User: The target is an N-acetyltransferase domain-containing protein: MKFKVRVGNINDASSITRIYNQGIEDRIATLETRLRNEKDMTEWLTNREERYKVIVIEDDDNIIYGWASINVFNSRCCYSGVGDISIYIGREHRGKGVGKILLNALLHVAKEQDFHKLVLSTFDFNKVGHKLYKALGFREVGTYMEQGILDGKFVNITVMEKLL

The starting binder is a nanobody: EVQLVESGGGLVQAGGSLRLSCAASGFSFGNFRMYWYRQAPGKEREWVAAISSKGTTNYADSVKGRFTISRDNSKNTVYLQMNSLKPEDTAVYYCNVKFPKGVDLTEEYWGQGTQVTVSS

A model of the two together, with the target as the first chain:
């Protein structure tokens, strides 16, 4: 199975929306419970400066398997070298090594864009995600107990970081 | 803290020109796209123009050819040159910046606005 990773653009909005909404439905990566439409995601994509890349991973038939983004951690100049990241893999494509390829590519993009550090937040119960991030050299900084609410229940949020 | 301060508004006759400025502070100005919006009385706020960190510009159809957005990253300032002004350009003009954090989490900041009034 061969994969290509490339910078995403507005023409990928439909696939990015679908994959993000699968993450919402599956309760695996976001505290958000409202599904997004393509217009919402198109606006999110168009409001990004070039440094804050969105990348997609696709097969030989141009089917998008997942996407990842480097987001603003904090807009203050003293934090400009820190990026916050998101990664989403389509439901039918999880557990096949796609996330590792995509995350590794995101690390390279981040270096190219002058980030010296990446941070992320993930659900404490997301053991697959924790394993992926550790495999790529992220370390756990700590866990916020009962930090968020999802479906009326408190959830713990683990923060991880990687120096580039 | 993020601050955006608009200036340069005023009263002008139709056909005239004004140049708006927005002084920005509290964020890494050179890394972010800047926007101008406007809001006429009783209407929704509408997008006017945008400029990327590298200078790529975009305009709403209603102002194309008449308005020019520019930026000076050394002064942390974005400008809106408004030519051939029409009474329908009368509005409070706002400077805006957006910080897309998570997919669902875009922080944005607005200036206080500057009034532009175009008399016939």
């Amino acid at each position: 199975m061969k994969f290509k990773v490339r910078v995403g653009n507005i023409n990928d909005a439909s696939s990015i929306t679908r994959i993000y909404n699968q993450g919402i439905e599956d309760r695996i990566a976001t505290l958000e419970t409202r599904l997004r439409n393509e217009k919402d995601m198109t606006e999110w994509l168009t409001n990004r400066e070039e440094r804050y890349k969105v990348i997609v991973i696709e097969d030989d038939d141009n089917i998008i398997y997942g996407w990842a983004s480097i987001n603003v951690f904090n807009s203050r100049c003293c934090y400009s070298g820190v990026g916050d990241i998101s990664i989403y893999i389509g439901r039918e494509h999880r557990g096949k090594g796609v996330g590792k390829i995509l995350l590794n590519a995101l690390l390279h993009v981040a270096k190219e864009q002058d980030f010296h550090k990446l941070v992320l937040s993930t659900f404490d119960f997301n053991k697959v995600g924790h394993k992926l991030y550790k495999a790529l050299g992220f370390r756990e900084v700590g866990t916020y107990m009962e930090q968020g609410i999802l479906d009326g229940k408190f959830v713990n949020i683990t923060v991880m970081e990687k120096l580039l | 803290e993020v601050q955006l301060v608009e200036s340069g508004g005023g009263l002008v006759q139709a056909g005239g020109s004004l140049r708006l400025s927005c002084a920005a502070s509290g964020f890494s100005f050179g890394n972010f796209r800047m926007y101008w919006y406007r809001q006429a009385p009783g209407k929704e706020r509408e997008w006017v123009a945008a400029i990327s960190s590298k200078g790529t510009t975009n305009y709403a159809d209603s102002v194309k050819g008449r308005f020019t957005i520019s930026r000076d990253n050394s002064k942390n300032t974005v400008y809106l040159q408004m030519n051939s002004l029409k009474p329908e350009d009368t509005a409070v003009y706002y400077c805006n910046v957006k910080f897309p954090k998570g997919v669902d989490l875009t922080e944005e900041y607005w200036g206080q606005g500057t009034q532009v009034t175009v008399s016939s």

How does it sit?

Expert: Numbering sequentially along each chain, CDR3 sets V103 among target Y20, M41, W44 and W67, while F99, P100 and K101 gather around target V72. CDR1 stretches from target N47 to C77, and CDR2 meets target E49 and E50. All structures and binding effects here are computed estimates, untested by experiment.

User: R33 in CDR1 hydrogen-bonds through its backbone to target E49, and V103 occupies that largely aromatic target patch. Does R33K with V103P gain or lose affinity?

Expert: It gains predicted affinity and becomes the parent. K33 keeps the bond and adds one to the target's T46 backbone, while P103 meets the same patch as valine. The added bond or a stiffer loop could be responsible.

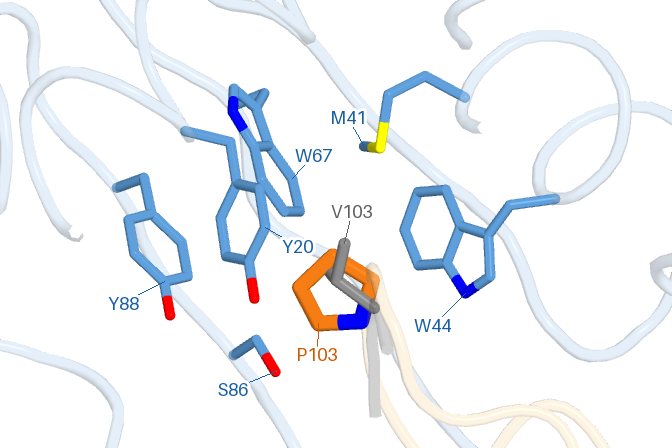
V103P beside target Y20, M41, W44 and W67, with the old side chain gray, the new one orange and target residues blue. Throughout, dashed lines are the polar contacts of just the one model drawn; the discussion ignores those that don't recur across predictions.

User: In CDR3, K101 touches target V72 and hydrogen-bonds to N71 and F73, while G102's backbone bonds to target W44. Would you expect K101I with G102L to destabilise the complex?

Expert: Yes, it is likely destabilised, so the parent stays. I101 retains only the N71 bond, L102 keeps the W44 bond, and P100 loses its backbone bond to target V72. A branched, nonpolar residue at 101 may disturb this polar network, though leucine could share the blame.

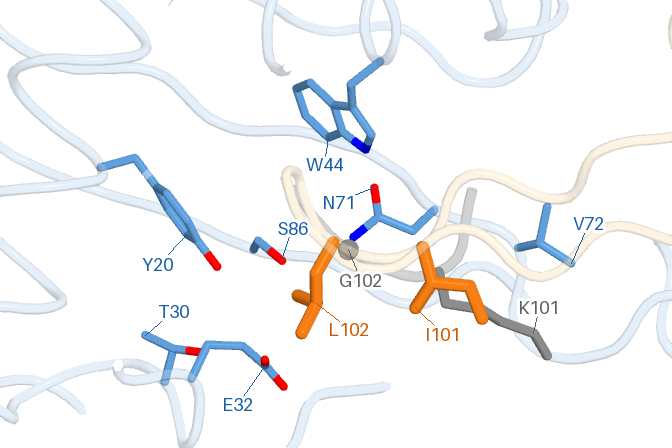
K101I and G102L near target W44, N71 and V72.

User: Does G102T alone, at the glycine bonded to target W44, weaken the binder's hold?

Expert: No, the predicted hold is about the same, and the parent is kept. T102 only grazes the target, and K101 trades its bonds to target N71 and F73 for one to R48. The loop seems able to accommodate a side chain here.

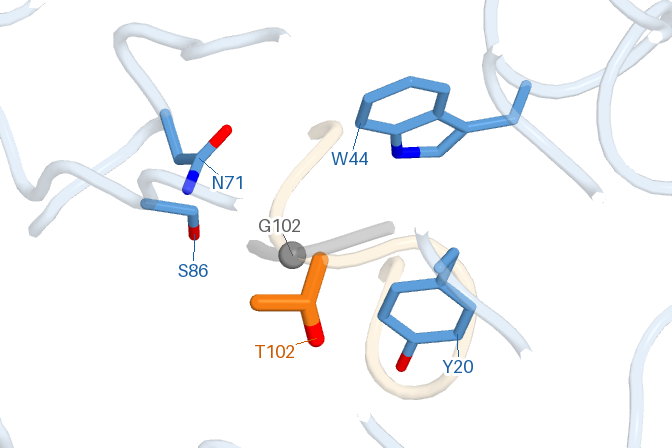
G102T near target Y20, W44, N71 and S86.

User: Y35 in CDR1 hydrogen-bonds to the target's N47 backbone, and G102 to target W44. Y35E with G102N would impair recognition. True?

Expert: True, predicted recognition suffers, and neither is kept. E35 has no lasting contact, and N102 just brushes the target. Since threonine is tolerated at 102, losing tyrosine's reach to N47 is the likelier cause.

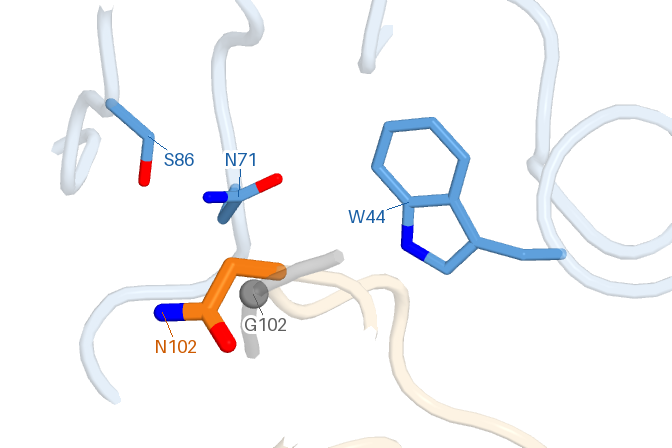
G102N near target W44, N71 and S86.

User: F32 in CDR1 rests against target Y52, V72 and S75, and Y35 bonds to target N47. If we make F32W and Y35R, do we lose affinity?

Expert: Yes, predicted affinity falls sharply, so the parent stands. W32 meets target E49 in place of S75, R35 still bonds to N47, and binder S28 loses its backbone bond to S75. The larger ring may displace CDR1, or arginine may be a poor substitute despite its bond.

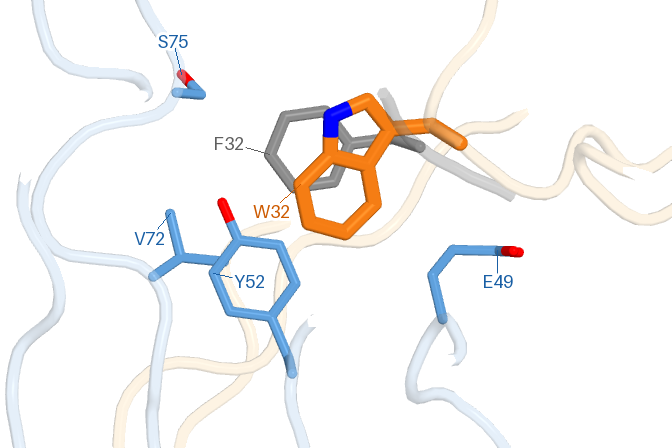
F32W among target E49, Y52, V72 and S75.

User: P100 in CDR3 lies against target R48 and pairs backbones with V72. How does P100L fare alongside Y35G, which replaces the tyrosine bonded to target N47?

Expert: The mutant loses predicted affinity and is set aside. L100 keeps its contacts and adds target W44 and N47, but G35 and K98 both lose touch with N47. Leucine's extra contacts apparently cannot offset losing the tyrosine, proline's rigidity, or both.

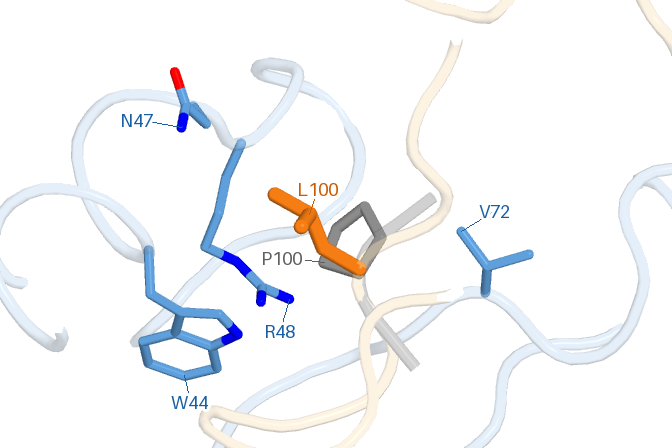
P100L beside target W44, N47, R48 and V72.

User: S28 in CDR1 touches target C77 and pairs backbones with S75, while G102 bonds to target W44. Would S28F with G102R destabilise the complex?

Expert: No, it is likely stabilised, and this becomes the parent. F28 keeps serine's contacts and extends to target S80. R102 gives up the W44 bond for a salt bridge with target D84, and P103 gains a backbone bond to target R36. Charge pairing and broader packing could both help.

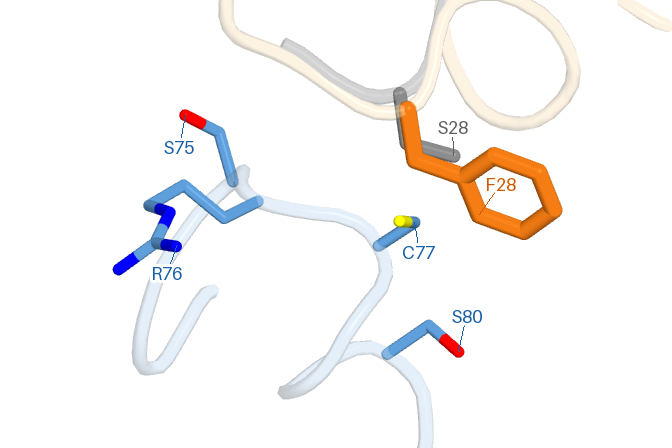
S28F beside target S75, R76, C77 and S80.

User: F32 and P100 both contact target Y52 and V72, with F32 also on S75 and P100 on R48. Does F32Q with P100D loosen the hold?

Expert: Yes, the modelled hold is far weaker, so both are dropped. Q32 makes only glancing contact, and F28 loses its bond to target S75. D100 bonds to the target's E49 backbone, but polar side chains probably suit the greasy surface of Y52 and V72 poorly.

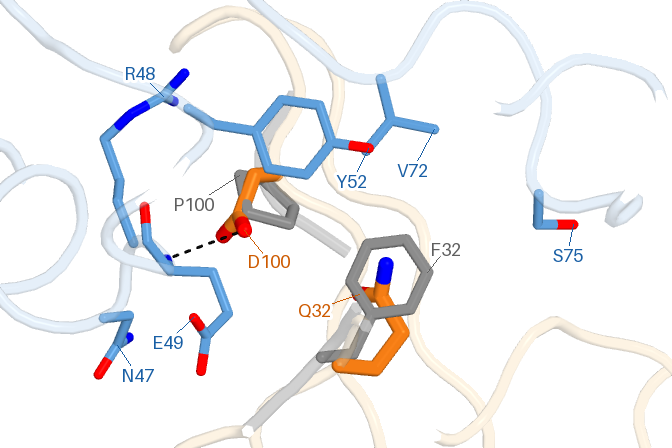
F32Q and P100D near target R48, E49, Y52 and V72.

User: N31 in CDR1 only skims target E49, R51, Y52 and S80. Is it true that N31Y would impair recognition?

Expert: Not true; predicted recognition improves, making this the parent. Y31 lies against target R51, and E107 in CDR3 gains a hydrogen bond to target S75, although F28 and K33 lose backbone bonds. An aromatic face suits arginine's flat, charged tip, which may explain the gain.

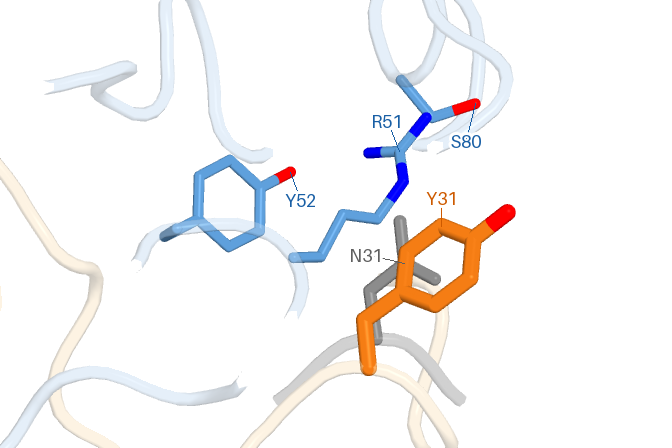
N31Y near target R51, Y52 and S80.

User: F32 covers target Y52 and V72, and E107 has that bond to target S75. Do F32G and E107D together cost affinity?

Expert: Yes, predicted affinity falls, and the parent remains. G32 leaves that surface, D107 has no persistent contact, and F28 slips off target C77 and S80. Both the missing ring and the shorter acid could contribute.

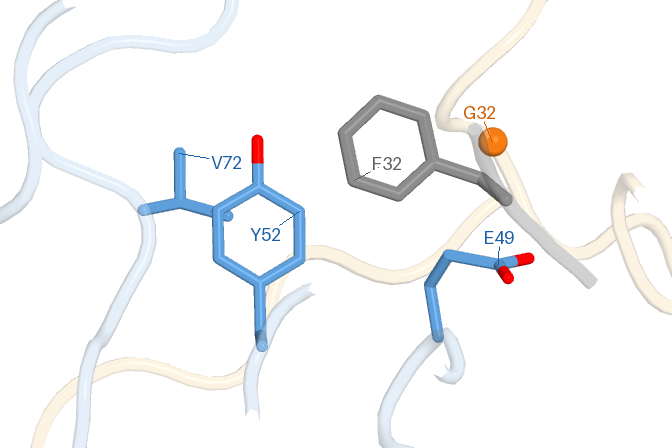
F32G near target E49, Y52 and V72.

User: R102 touches target N71 and forms the salt bridge with D84. Does R102T gain or lose affinity?

Expert: It loses predicted affinity, so arginine stays. T102 recovers the backbone bond to target W44, but the salt bridge goes, as does P103's bond to target R36. Threonine earlier matched glycine, which suggests that arginine's reach and charge contribute to the S28F/G102R gain.

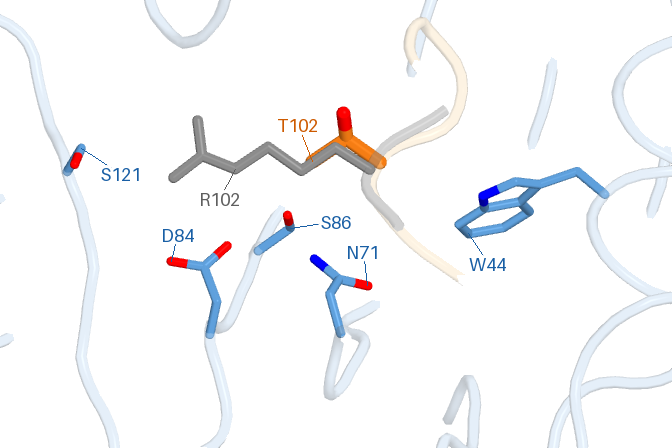
R102T near target W44, N71 and D84.

User: F27 in CDR1 now makes only marginal contact with target S75 and C77. Would you expect F27L to destabilise the complex?

Expert: Yes, it is likely destabilised, and F27 is retained. Leucine grazes the same residues, so the contacts do not explain this. The ring may help shape CDR1.

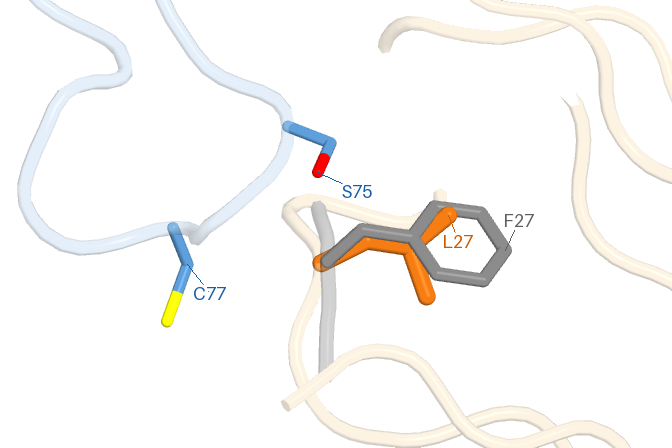
F27L near target S75 and C77.

User: K101 now bonds through its backbone to target W44 and R48, and both touches V72 and bonds to its backbone. Does K101R reduce the hold?

Expert: No, the predicted hold is essentially unaffected, and the parent keeps lysine. R101 reproduces those contacts, suggesting that either long, basic side chain serves.

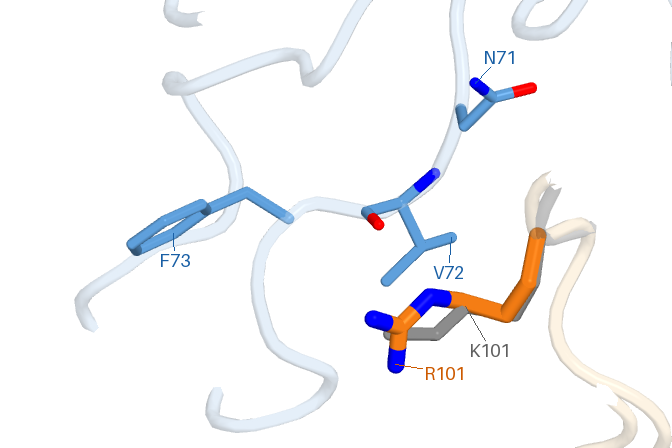
K101R beside target N71, V72 and F73.

User: P103 sits among target Y20, M41, W44 and W67, while its neighbour D104 bonds to target T30 and touches E32. P103V with D104E would impair recognition. True?

Expert: Not true; predicted recognition stays steady, and the parent is unchanged. V103 fills much the same patch, meeting target R36 in place of W67. E104 adds a bond to target Y20 but brings its negative charge close to E32, so the effects may cancel.

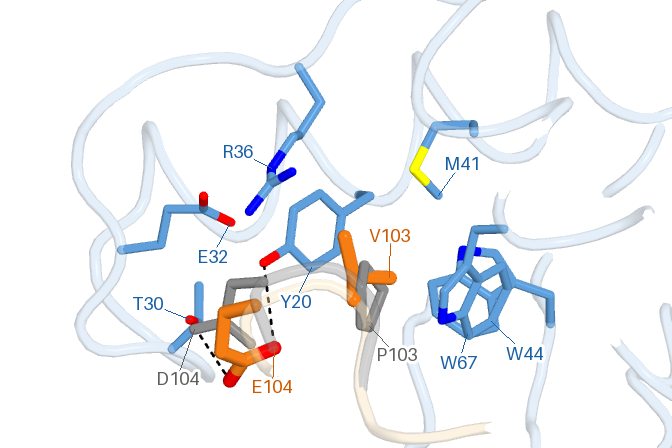
P103V and D104E among target Y20, T30, E32, R36, M41, W44 and W67.

User: Y35 bonds to target N47, and F99 in CDR3 leans on target V72 and S75. If we make Y35N and F99R, does affinity drop?

Expert: Yes, steeply in the prediction, so neither carries forward. N35 loses N47, while R99 bonds to the target's S75 backbone but leaves V72. That bond probably cannot replace what the two aromatic residues provide.

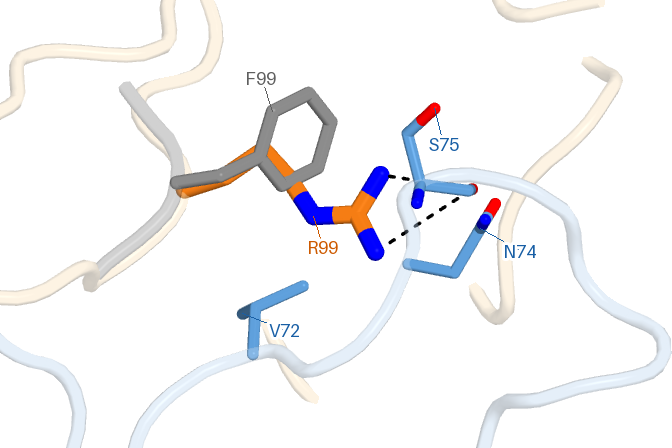
F99R near target V72, N74 and S75.

User: Y35 reaches target N47, and P100 contacts target R48, Y52 and V72. Does Y35N with P100L gain or lose affinity?

Expert: It loses a great deal of predicted affinity, and the parent stays. N35 makes no sustained contact, and L100 trades target Y52 for W44 and N47. K101's bond to target V72 and E107's to S75 also go, suggesting that CDR3 shifts, though neither mutation is isolated.

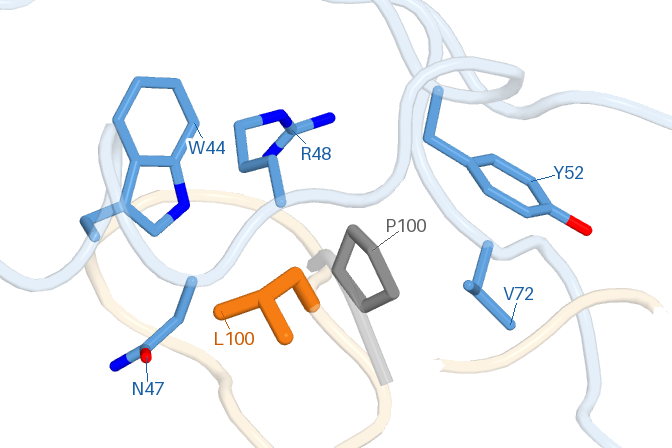
P100L among target W44, N47, R48, Y52 and V72.

User: Which design is best overall?

Expert: The one carrying S28F, N31Y, R33K, G102R and V103P, predicted to bind far better than the start: EVQLVESGGGLVQAGGSLRLSCAASGFFFGYFKMYWYRQAPGKEREWVAAISSKGTTNYADSVKGRFTISRDNSKNTVYLQMNSLKPEDTAVYYCNVKFPKRPDLTEEYWGQGTQVTVSS

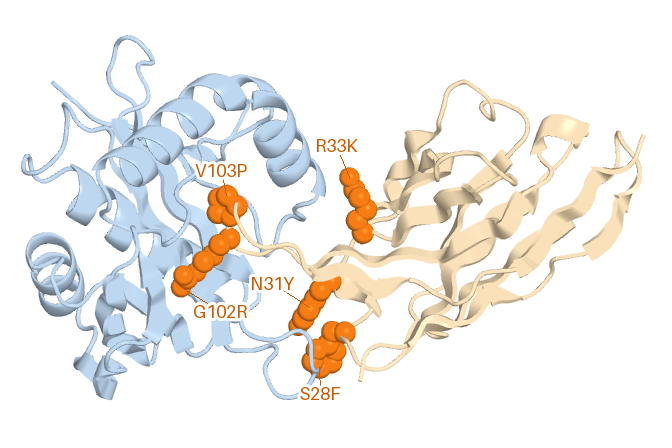
The final complex, with the target pale blue, the binder pale orange and side chains that differ from the start as orange spheres.

User: What does this target want from a binder?

Expert: The predictions favor a compact, nonpolar residue at binder position 103, proline or valine, for the target's W44 patch, and arginine at 102 to pair with target D84. Lysine or arginine serves at 101. Binder F32, F99 and P100 supply nonpolar rings around target Y52 and V72, while Y31 covers target R51 and Y35 reaches N47. F27 is worth keeping despite its slight contact, and F28 and K33 belong to favorable pairs, with their own shares unresolved.

The predictions disfavor threonine in place of R102, leucine at 27, and polar replacements for the rings around target V72. Every mutant that changes F32, Y35, F99 or P100 fares worse, but each carries a second mutation, so those preferences are less certain individually.